A protein surface that mixes charged side chains, small hydrophobic patches and a β-strand poses a problem of balance: a binder must bury nonpolar surface while compensating the polar groups it takes away from water. Here that surface belongs to a YbaB/EbfC DNA-binding family protein from Thermomonosporaceae, and the binder is a nanobody.

Target sequence: MSEFGDLANMDIDRLLRISEEYSAKVQEMQERSADLKGHAESKDRRIKVTCTVDGGITDIDIDPRAMRMSAANFAETLKTLIHEANADLQRQLSELMTETYGAEANPLSFKDNQKEAHERVEAAAAMFDRTLEDAMTELSRISKQLGL

Starting nanobody: EVQLLESGGGEVQPGGSLRLSCAASGFTVSSYIMSWYRQAPGKQREWVSTIETDGDIDYAESVKGRFTISRDNAKNTLYLQMSSLRAEDTAVYYCAAFYITGKWITIGGNNARMYWGQGTLVTVKP

A model of the two together, with the target as the first chain:
């Protein structure tokens, strides 16, 4: 009977299956990326920084013994750790993108099927930037409250 | 109200000794982390020594073996015994009391306070 109609139906069914598989990968990436945490800690383990994709900088924990360093050394250490925690999160996001989409689907590519992954990386960067000012304001308040 | 009052500063020759005292009121010295800091002219304040609530003691490397921190709970007083004094020990010495709930100073919380004395001057003459 219609040879062309059978071929068209097979092509349509294949395209729908490919679309469903891609959508499942996008959902998997979004769910797994929400659980990722970027971490950094100082060599003496007295200062710890944590950030997340959706929350930006979520925790800065300071052992009281960190107050023994000079204000200048403390500020430099903290700046370094903040950037290291973000770099750690971005590394994990890049690895997740590669695992979920394959190496050719790396979010630095502008292919159509990578757009949602790239948007997730950009959203994480924006959230980090938004929370950085709040974190620095709180550190200034705590420094003033402690007389440092 | 927490108050700290340092005393015992003065002028000494190199190699000499002094004992600094910090009289505390408004709290018990054994209940707070107690520290000595110092600030030389034109320099940032630097940590000297700490005695923890559990009695653990630590010193800055520059003063290890020469300075001894202690506390007298009956007199509610912190001490710093300084010996083998050097010119670089010249500074204003500050007593500090540190209060914290939990293990960490947390961002966004009010779980830590530090109280400072007015300081006592130690001058080691050349």
């Amino acid at each position: 009977m219609s040879e062309f109609g059978d071929l068209a139906n097979m092509d349509i069914d294949r395209l729908l299956r490919i679309s469903e598989e891609y959508s499942a990968k996008v959902q998997e990436m979004q769910e797994r990326s929400a659980d990722l945490k970027g971490h950094a800690e100082s060599k003496d383990r007295r200062i710890k920084v944590t950030c997340t994709v959706d929350g930006g900088i979520t925790d800065i924990d300071i052992d009281p013994r960190a107050m023994r360093m000079s204000a200048a050394n403390f500020a430099e250490t903290l700046k370094t750790l903040i950037h290291e925690a973000n770099a750690d999160l971005q590394r994990q996001l890049s690895e997740l993108m590669t695992e979920t989409y394959g190496a050719e689907a790396n979010p630095l590519s502008f292919k159509d099927n990578q757009k949602e992954a790239h948007e997730r990386v950009e959203a994480a960067a924006a959230m980090f930037d938004r929370t950085l000012e709040d974190a620095m304001t709180e550190l200034s308040r705590i420094s003033k409250q402690l007389g440092l | 109200e927490v108050q700290l009052l340092e005393s015992g500063g003065g002028e000494v020759q190199p190699g000499g000794s002094l004992r600094l005292s910090c009289a505390a009121s408004g709290f018990t010295v054994s209940s707070y982390i107690m520290s000595w800091y110092r600030q030389a002219p034109g320099k940032q304040r630097e940590w000297v020594s700490t005695i923890e609530t559990d009695g653990d003691i630590d010193y800055a490397e520059s003063v290890k073996g020469r300075f001894t921190i202690s506390r007298d709970n009956a007199k509610n007083t912190l001490y710093l015994q300084m010996s083998s004094l050097r010119a670089e020990d010249t500074a204003v010495y500050y007593c500090a009391a540190f209060y914290i709930t939990g293990k960490w100073i947390t961002i966004g919380g009010n779980n830590a306070r530090m109280y400072w004395g007015q300081g006592t001057l130690v001058t080691v003459k050349p």

All structures are modelled, and the effect of each substitution on binding is computed rather than measured. Residues are numbered sequentially along each chain, without an antibody numbering scheme.

In the starting model, the nanobody's CDR3 runs beside a target strand, with binder I105 and I107 making backbone hydrogen bonds to target I62 and I60, respectively. Target R68 forms salt bridges with E52 and D58 of CDR2 and rests against framework W47. This design is the running best at the outset.

Round 1 changes I to F at position 100 in CDR3 and is predicted to destabilize the complex severely. The isoleucine sits against target P64, whereas the phenylalanine variant cannot be placed reliably on the target. The space beside the proline may suit a branched aliphatic group better than a larger, rigid ring. I100 stays.

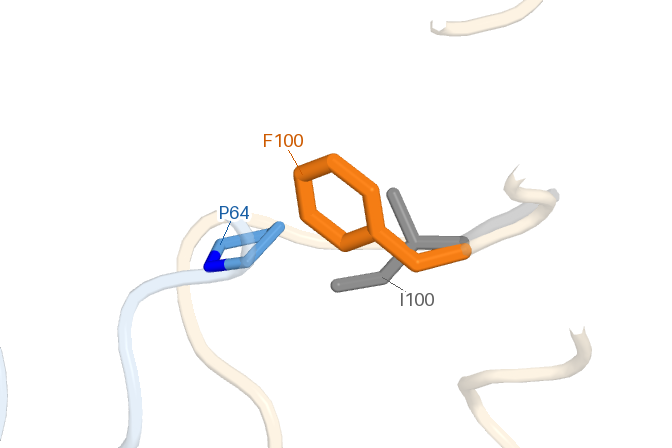
I to F at position 100 near target P64, with the old side chain in gray, the new one in orange and the target in blue. The close-ups each come from a single predicted structure, whose polar contacts are dashed; the text goes by what most predictions agree on, which may be fewer bonds.

In round 2, R to E at position 113 leaves predicted binding essentially unchanged. This CDR3 arginine only grazes target Q145 and L146, and the glutamate finds no lasting partner. Tolerance of a charge reversal suggests that the side chain contributes little to the interface. The substitution is not kept.

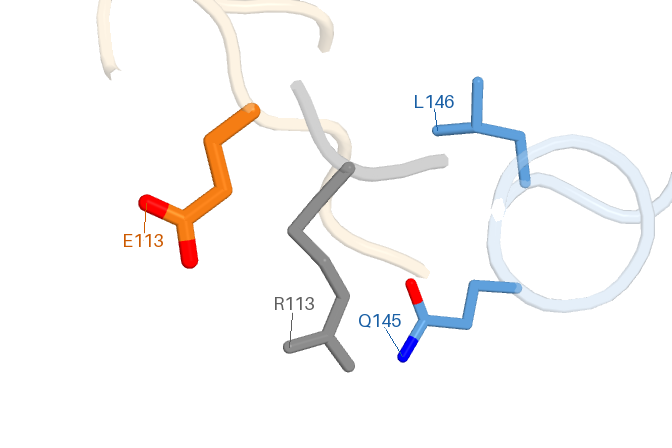
R to E at position 113, with target Q145 and L146.

Round 3, N to G at position 110, is predicted to bind about as well as the running best. The CDR3 asparagine hydrogen-bonds to target R141, while glycine has no persistent contact. That bond appears dispensable, perhaps because water can satisfy both partners equally well. N110 is retained.

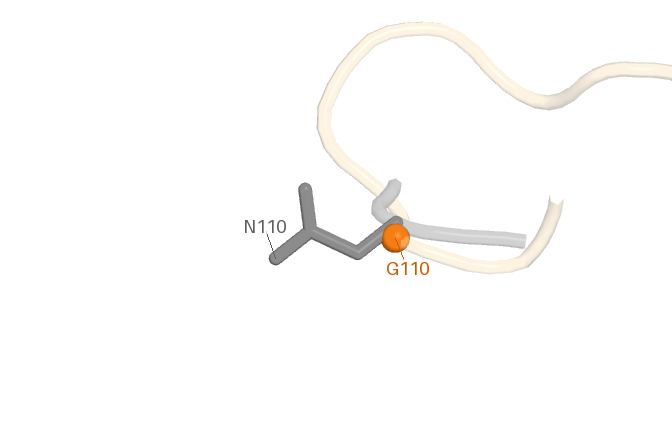
N to G at position 110, with the old binder laid onto the new pose and no target residue close enough to draw.

With A to V at position 112 in round 4, predicted binding is reduced. The alanine, also in CDR3, lies just within reach of target Q145 and L146, and the valine variant has no dependable pose. Such light contacts do not explain the loss, although a β-branched residue could disturb the loop's shape. Alanine remains.

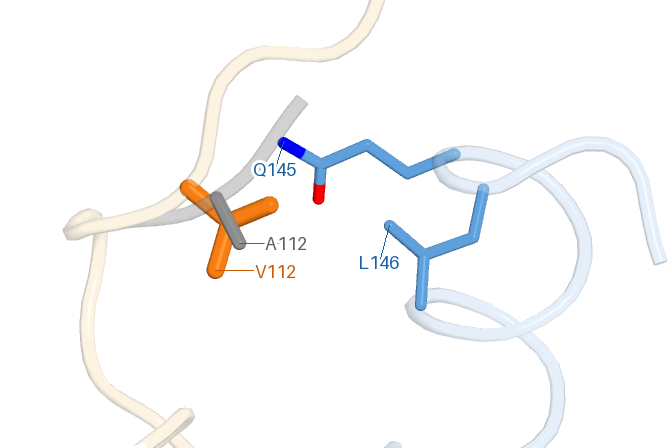
A to V at position 112, beside target Q145 and L146.

Round 5 substitutes I to L at position 105, giving what is expected to be a weaker binder. I105 engages target I62 through both backbone and side chain; with leucine, the binding arrangement becomes uncertain. Since the two residues are isomers, shape is the likely cause, and isoleucine's β-branch generally favors the extended backbone needed for strand pairing. The running best stands.

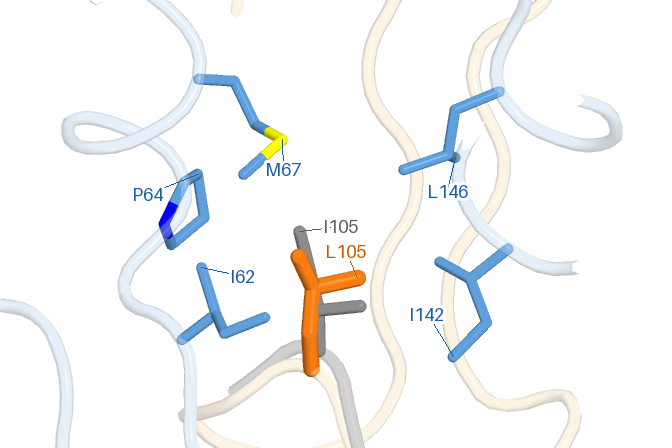
I to L at position 105, among target I62, P64, M67, I142 and L146.

Round 6 combines I to L at position 105 with I to R at position 107, and is predicted to diminish binding sharply. Besides its backbone bond, I107 lies against target I60, E138 and L139. No trustworthy pose emerges for the variant. The loss exceeds that from leucine alone, suggesting an added cost for arginine in this partly hydrophobic spot, though it is not tested separately. Both substitutions are dropped.

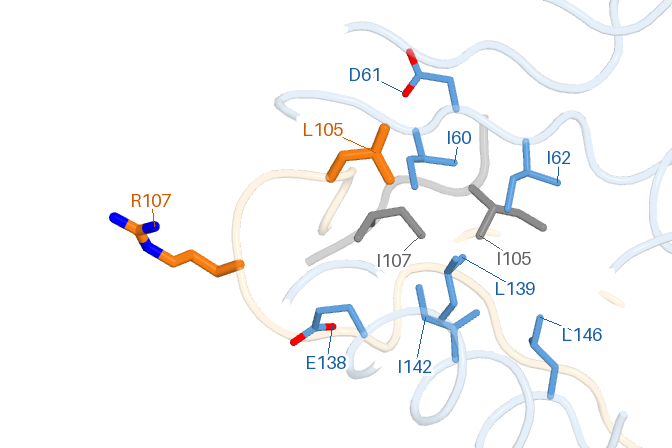
I to L at position 105 and I to R at position 107, laid onto the earlier pose near target I60, I62, E138 and L139.

In round 7, the variant with W to G at position 104 is predicted to bind far worse. This CDR3 tryptophan spreads across target R46, K48, D61, I62 and D63, and without it the nanobody's placement is unresolved. An indole can cover the aliphatic portions of charged residues; glycine removes that surface and probably loosens the loop too. W104 is kept.

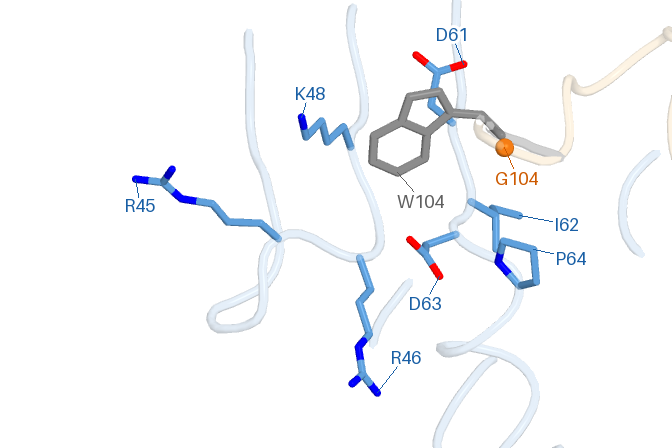
W to G at position 104, with target R46, K48 and D61 through P64.

Round 8 pairs I to F at position 100 with R to F at position 113, and predicted binding is greatly reduced. The original residues meet target P64 and, faintly, Q145 and L146, respectively, but the new complex is too uncertain to assign contacts. Phenylalanine at 100 was enough for a large loss in round 1, so little can be inferred about position 113. Neither is carried forward.

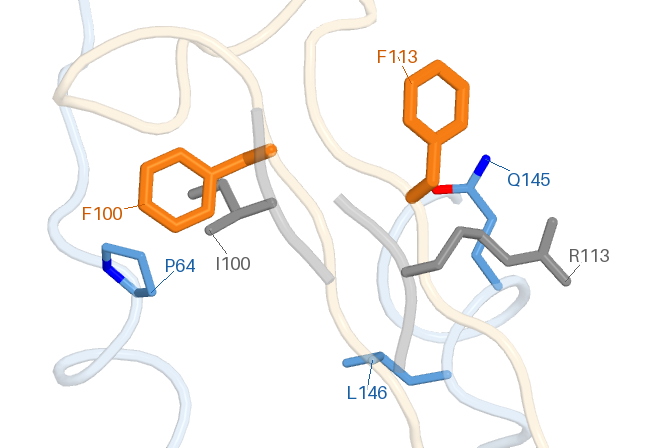
I to F at position 100 and R to F at position 113, with target P64, Q145 and L146.

Round 9 changes I to W at position 107 and is predicted to stabilize the complex. Tryptophan preserves the backbone bond to target I60 and the packing with I60 and E138, gives up L139, and reaches I57, D59, D134 and A135. Elsewhere, binder Y37 gains target L148 and binder I105 gains target I142. The broad ring plausibly fills surface that isoleucine leaves uncovered. This variant becomes the running best.

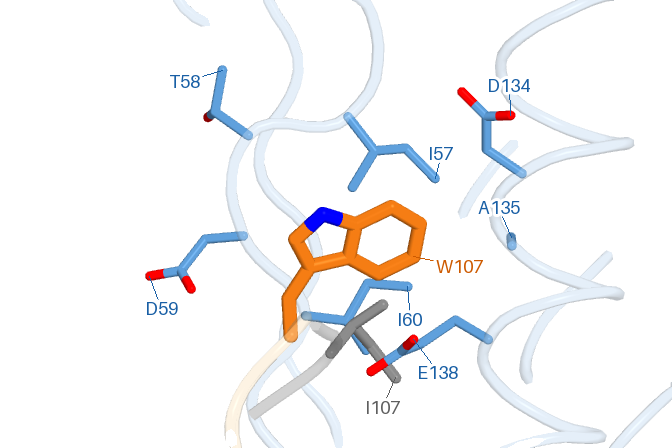
I to W at position 107, with target I57 through I60, D134, A135 and E138.

For F to L at position 98, in round 10, predicted binding is about the same. The CDR3 phenylalanine touches target P64 and L146, and leucine keeps only P64. Binder I105 loses target I142, and the binder's G109 backbone loses its bond to target R141, while binder R45 gains one to the backbone of target G147. These changes may offset one another, or each may matter little. F98 stays.

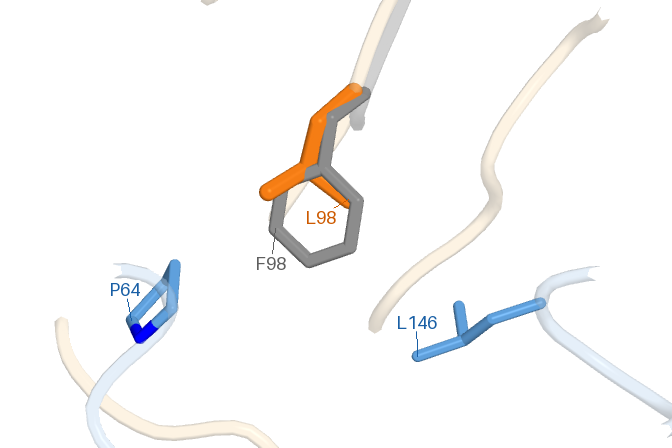
F to L at position 98, near target P64 and L146.

Round 11 introduces D to E at position 58 and G to P at position 108, which together are predicted to boost binding. In CDR2, the longer glutamate keeps the salt bridge to target R68 and now also lies against it. In CDR3, proline trades glycine's backbone hydrogen bond to target E138 for glancing contact with T58 and D59. Target L146 passes from binder F98 to W116, and the contacts with target L148 and I142 gained in round 9 disappear. A closer fit around R68 or a stiffer loop could be responsible, but the effects cannot be separated. Both substitutions enter the running best.

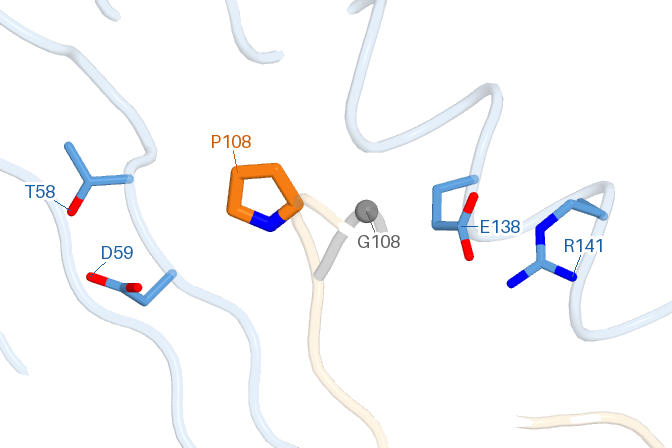
G to P at position 108, with target T58, D59, E138 and R141.

In round 12, with T to H at position 106, predicted binding is improved. The CDR3 threonine only brushes target I60 and D61, whereas histidine hydrogen-bonds to D61, probably helped by its longer reach. The pose also shifts: binder W107 leaves target A135 and now lies against I57, I60 and M127, while binder W116 leaves target L146. The new bond may therefore be only part of the explanation. H106 is carried forward.

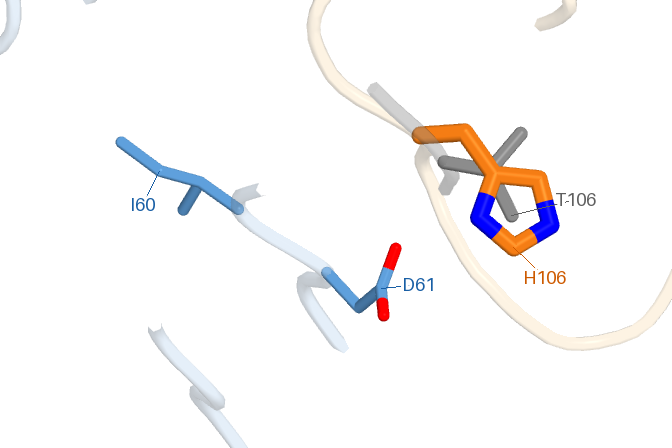
T to H at position 106 beside target I60 and D61, with the old binder laid onto the new pose.

Round 13 makes two substitutions, E to Y at position 52 and F to R at position 98, and the result is expected to be a much weaker binder. E52 forms a salt bridge with target R68 and F98 covers target P64; their replacements yield no reliable pose. Removing a negative charge and adding a positive one near a target arginine could be unfavorable, as could losing a nonpolar partner for the proline. Neither substitution can be blamed individually, and both are discarded.

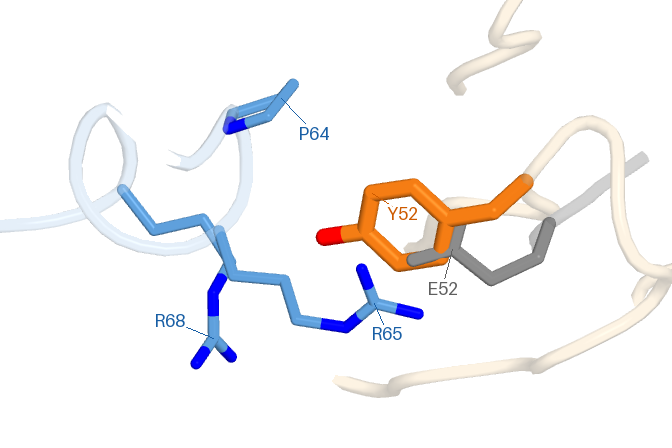
E to Y at position 52, with target P64, R65 and R68.

Round 14 joins W to G at position 104 with I to L at position 105, and is predicted to destabilize the complex greatly. In the running best, W104 still spans its largely charged target patch, and I105 contacts target I62 and M67. The variant cannot be positioned with confidence. This agrees with rounds 5 and 7 and suggests that the intervening gains cannot make up for losing both residues. The running best is unaltered.

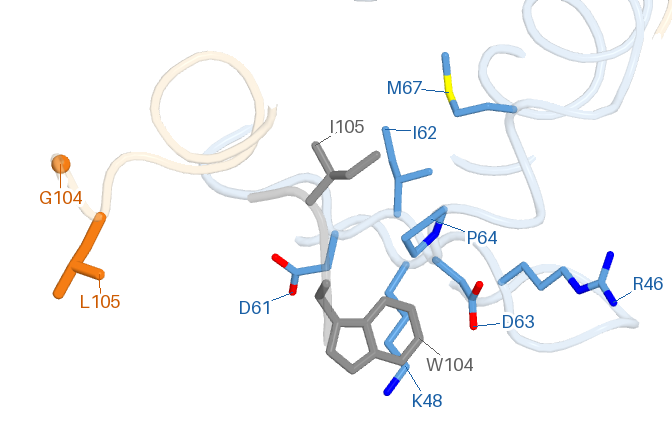
W to G at position 104 and I to L at position 105, laid onto the earlier pose near target R46, K48, D61 through P64, and M67.

Round 15, W to I at position 107, is predicted to diminish binding. Isoleucine keeps the backbone bond and packing with target I60 but exchanges I57 and M127 for I142. The pose moves, and binder Q44 loses its hydrogen bond to target S70. As in round 9, the larger side chain seems to cover this patch better, so W107 stays.

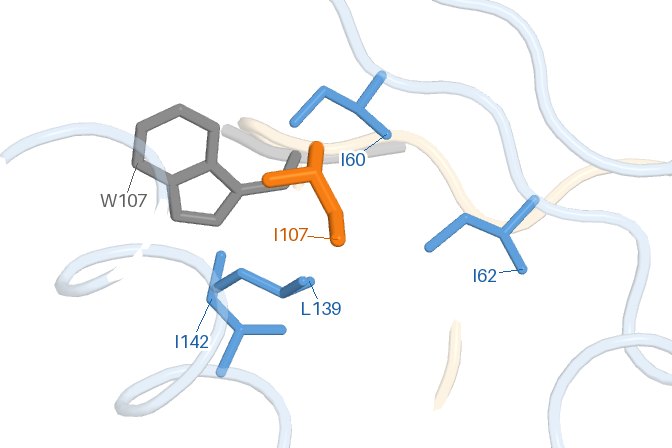
W to I at position 107 near target I60, I62, L139 and I142, with the old binder laid onto the new pose.

The best design overall comes from round 12 and carries E58, H106, W107 and P108. Its interface is modelled confidently, and it is predicted to bind far better than the start.

Final nanobody: EVQLLESGGGEVQPGGSLRLSCAASGFTVSSYIMSWYRQAPGKQREWVSTIETDGDIEYAESVKGRFTISRDNAKNTLYLQMSSLRAEDTAVYYCAAFYITGKWIHWPGNNARMYWGQGTLVTVKP

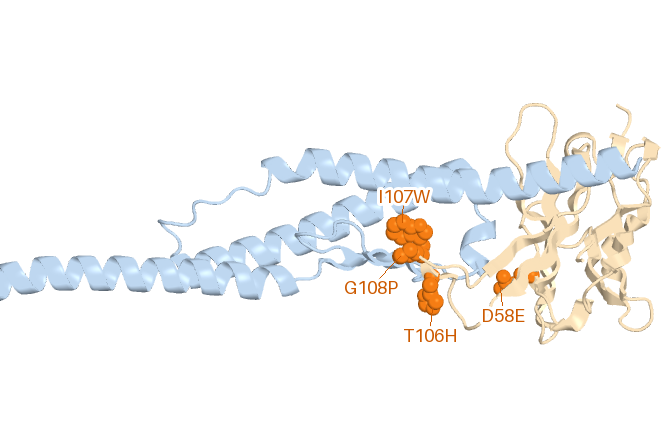
The whole final complex, with the target in pale blue, the binder in pale orange and side chains that differ from the start as orange spheres.

Against this target, the predictions favor a CDR3 that pairs its backbone with target I60 and I62. Along that stretch, they prefer tryptophan at binder positions 104 and 107, β-branched isoleucine at 105, and histidine at 106 to reach target D61. Target P64 is best served by nonpolar partners, with isoleucine at binder position 100 and either phenylalanine or leucine at 98. Target R68 is held by the binder's W47 and acidic residues at 52 and 58, with E58 and P108 supported only as a pair. Binder positions 110 and 113 appear more forgiving. The predictions argue against phenylalanine at 100, glycine at 104, leucine at 105 and valine at 112, and, less specifically, against combinations that put arginine on the hydrophobic contacts or remove an acidic partner of R68.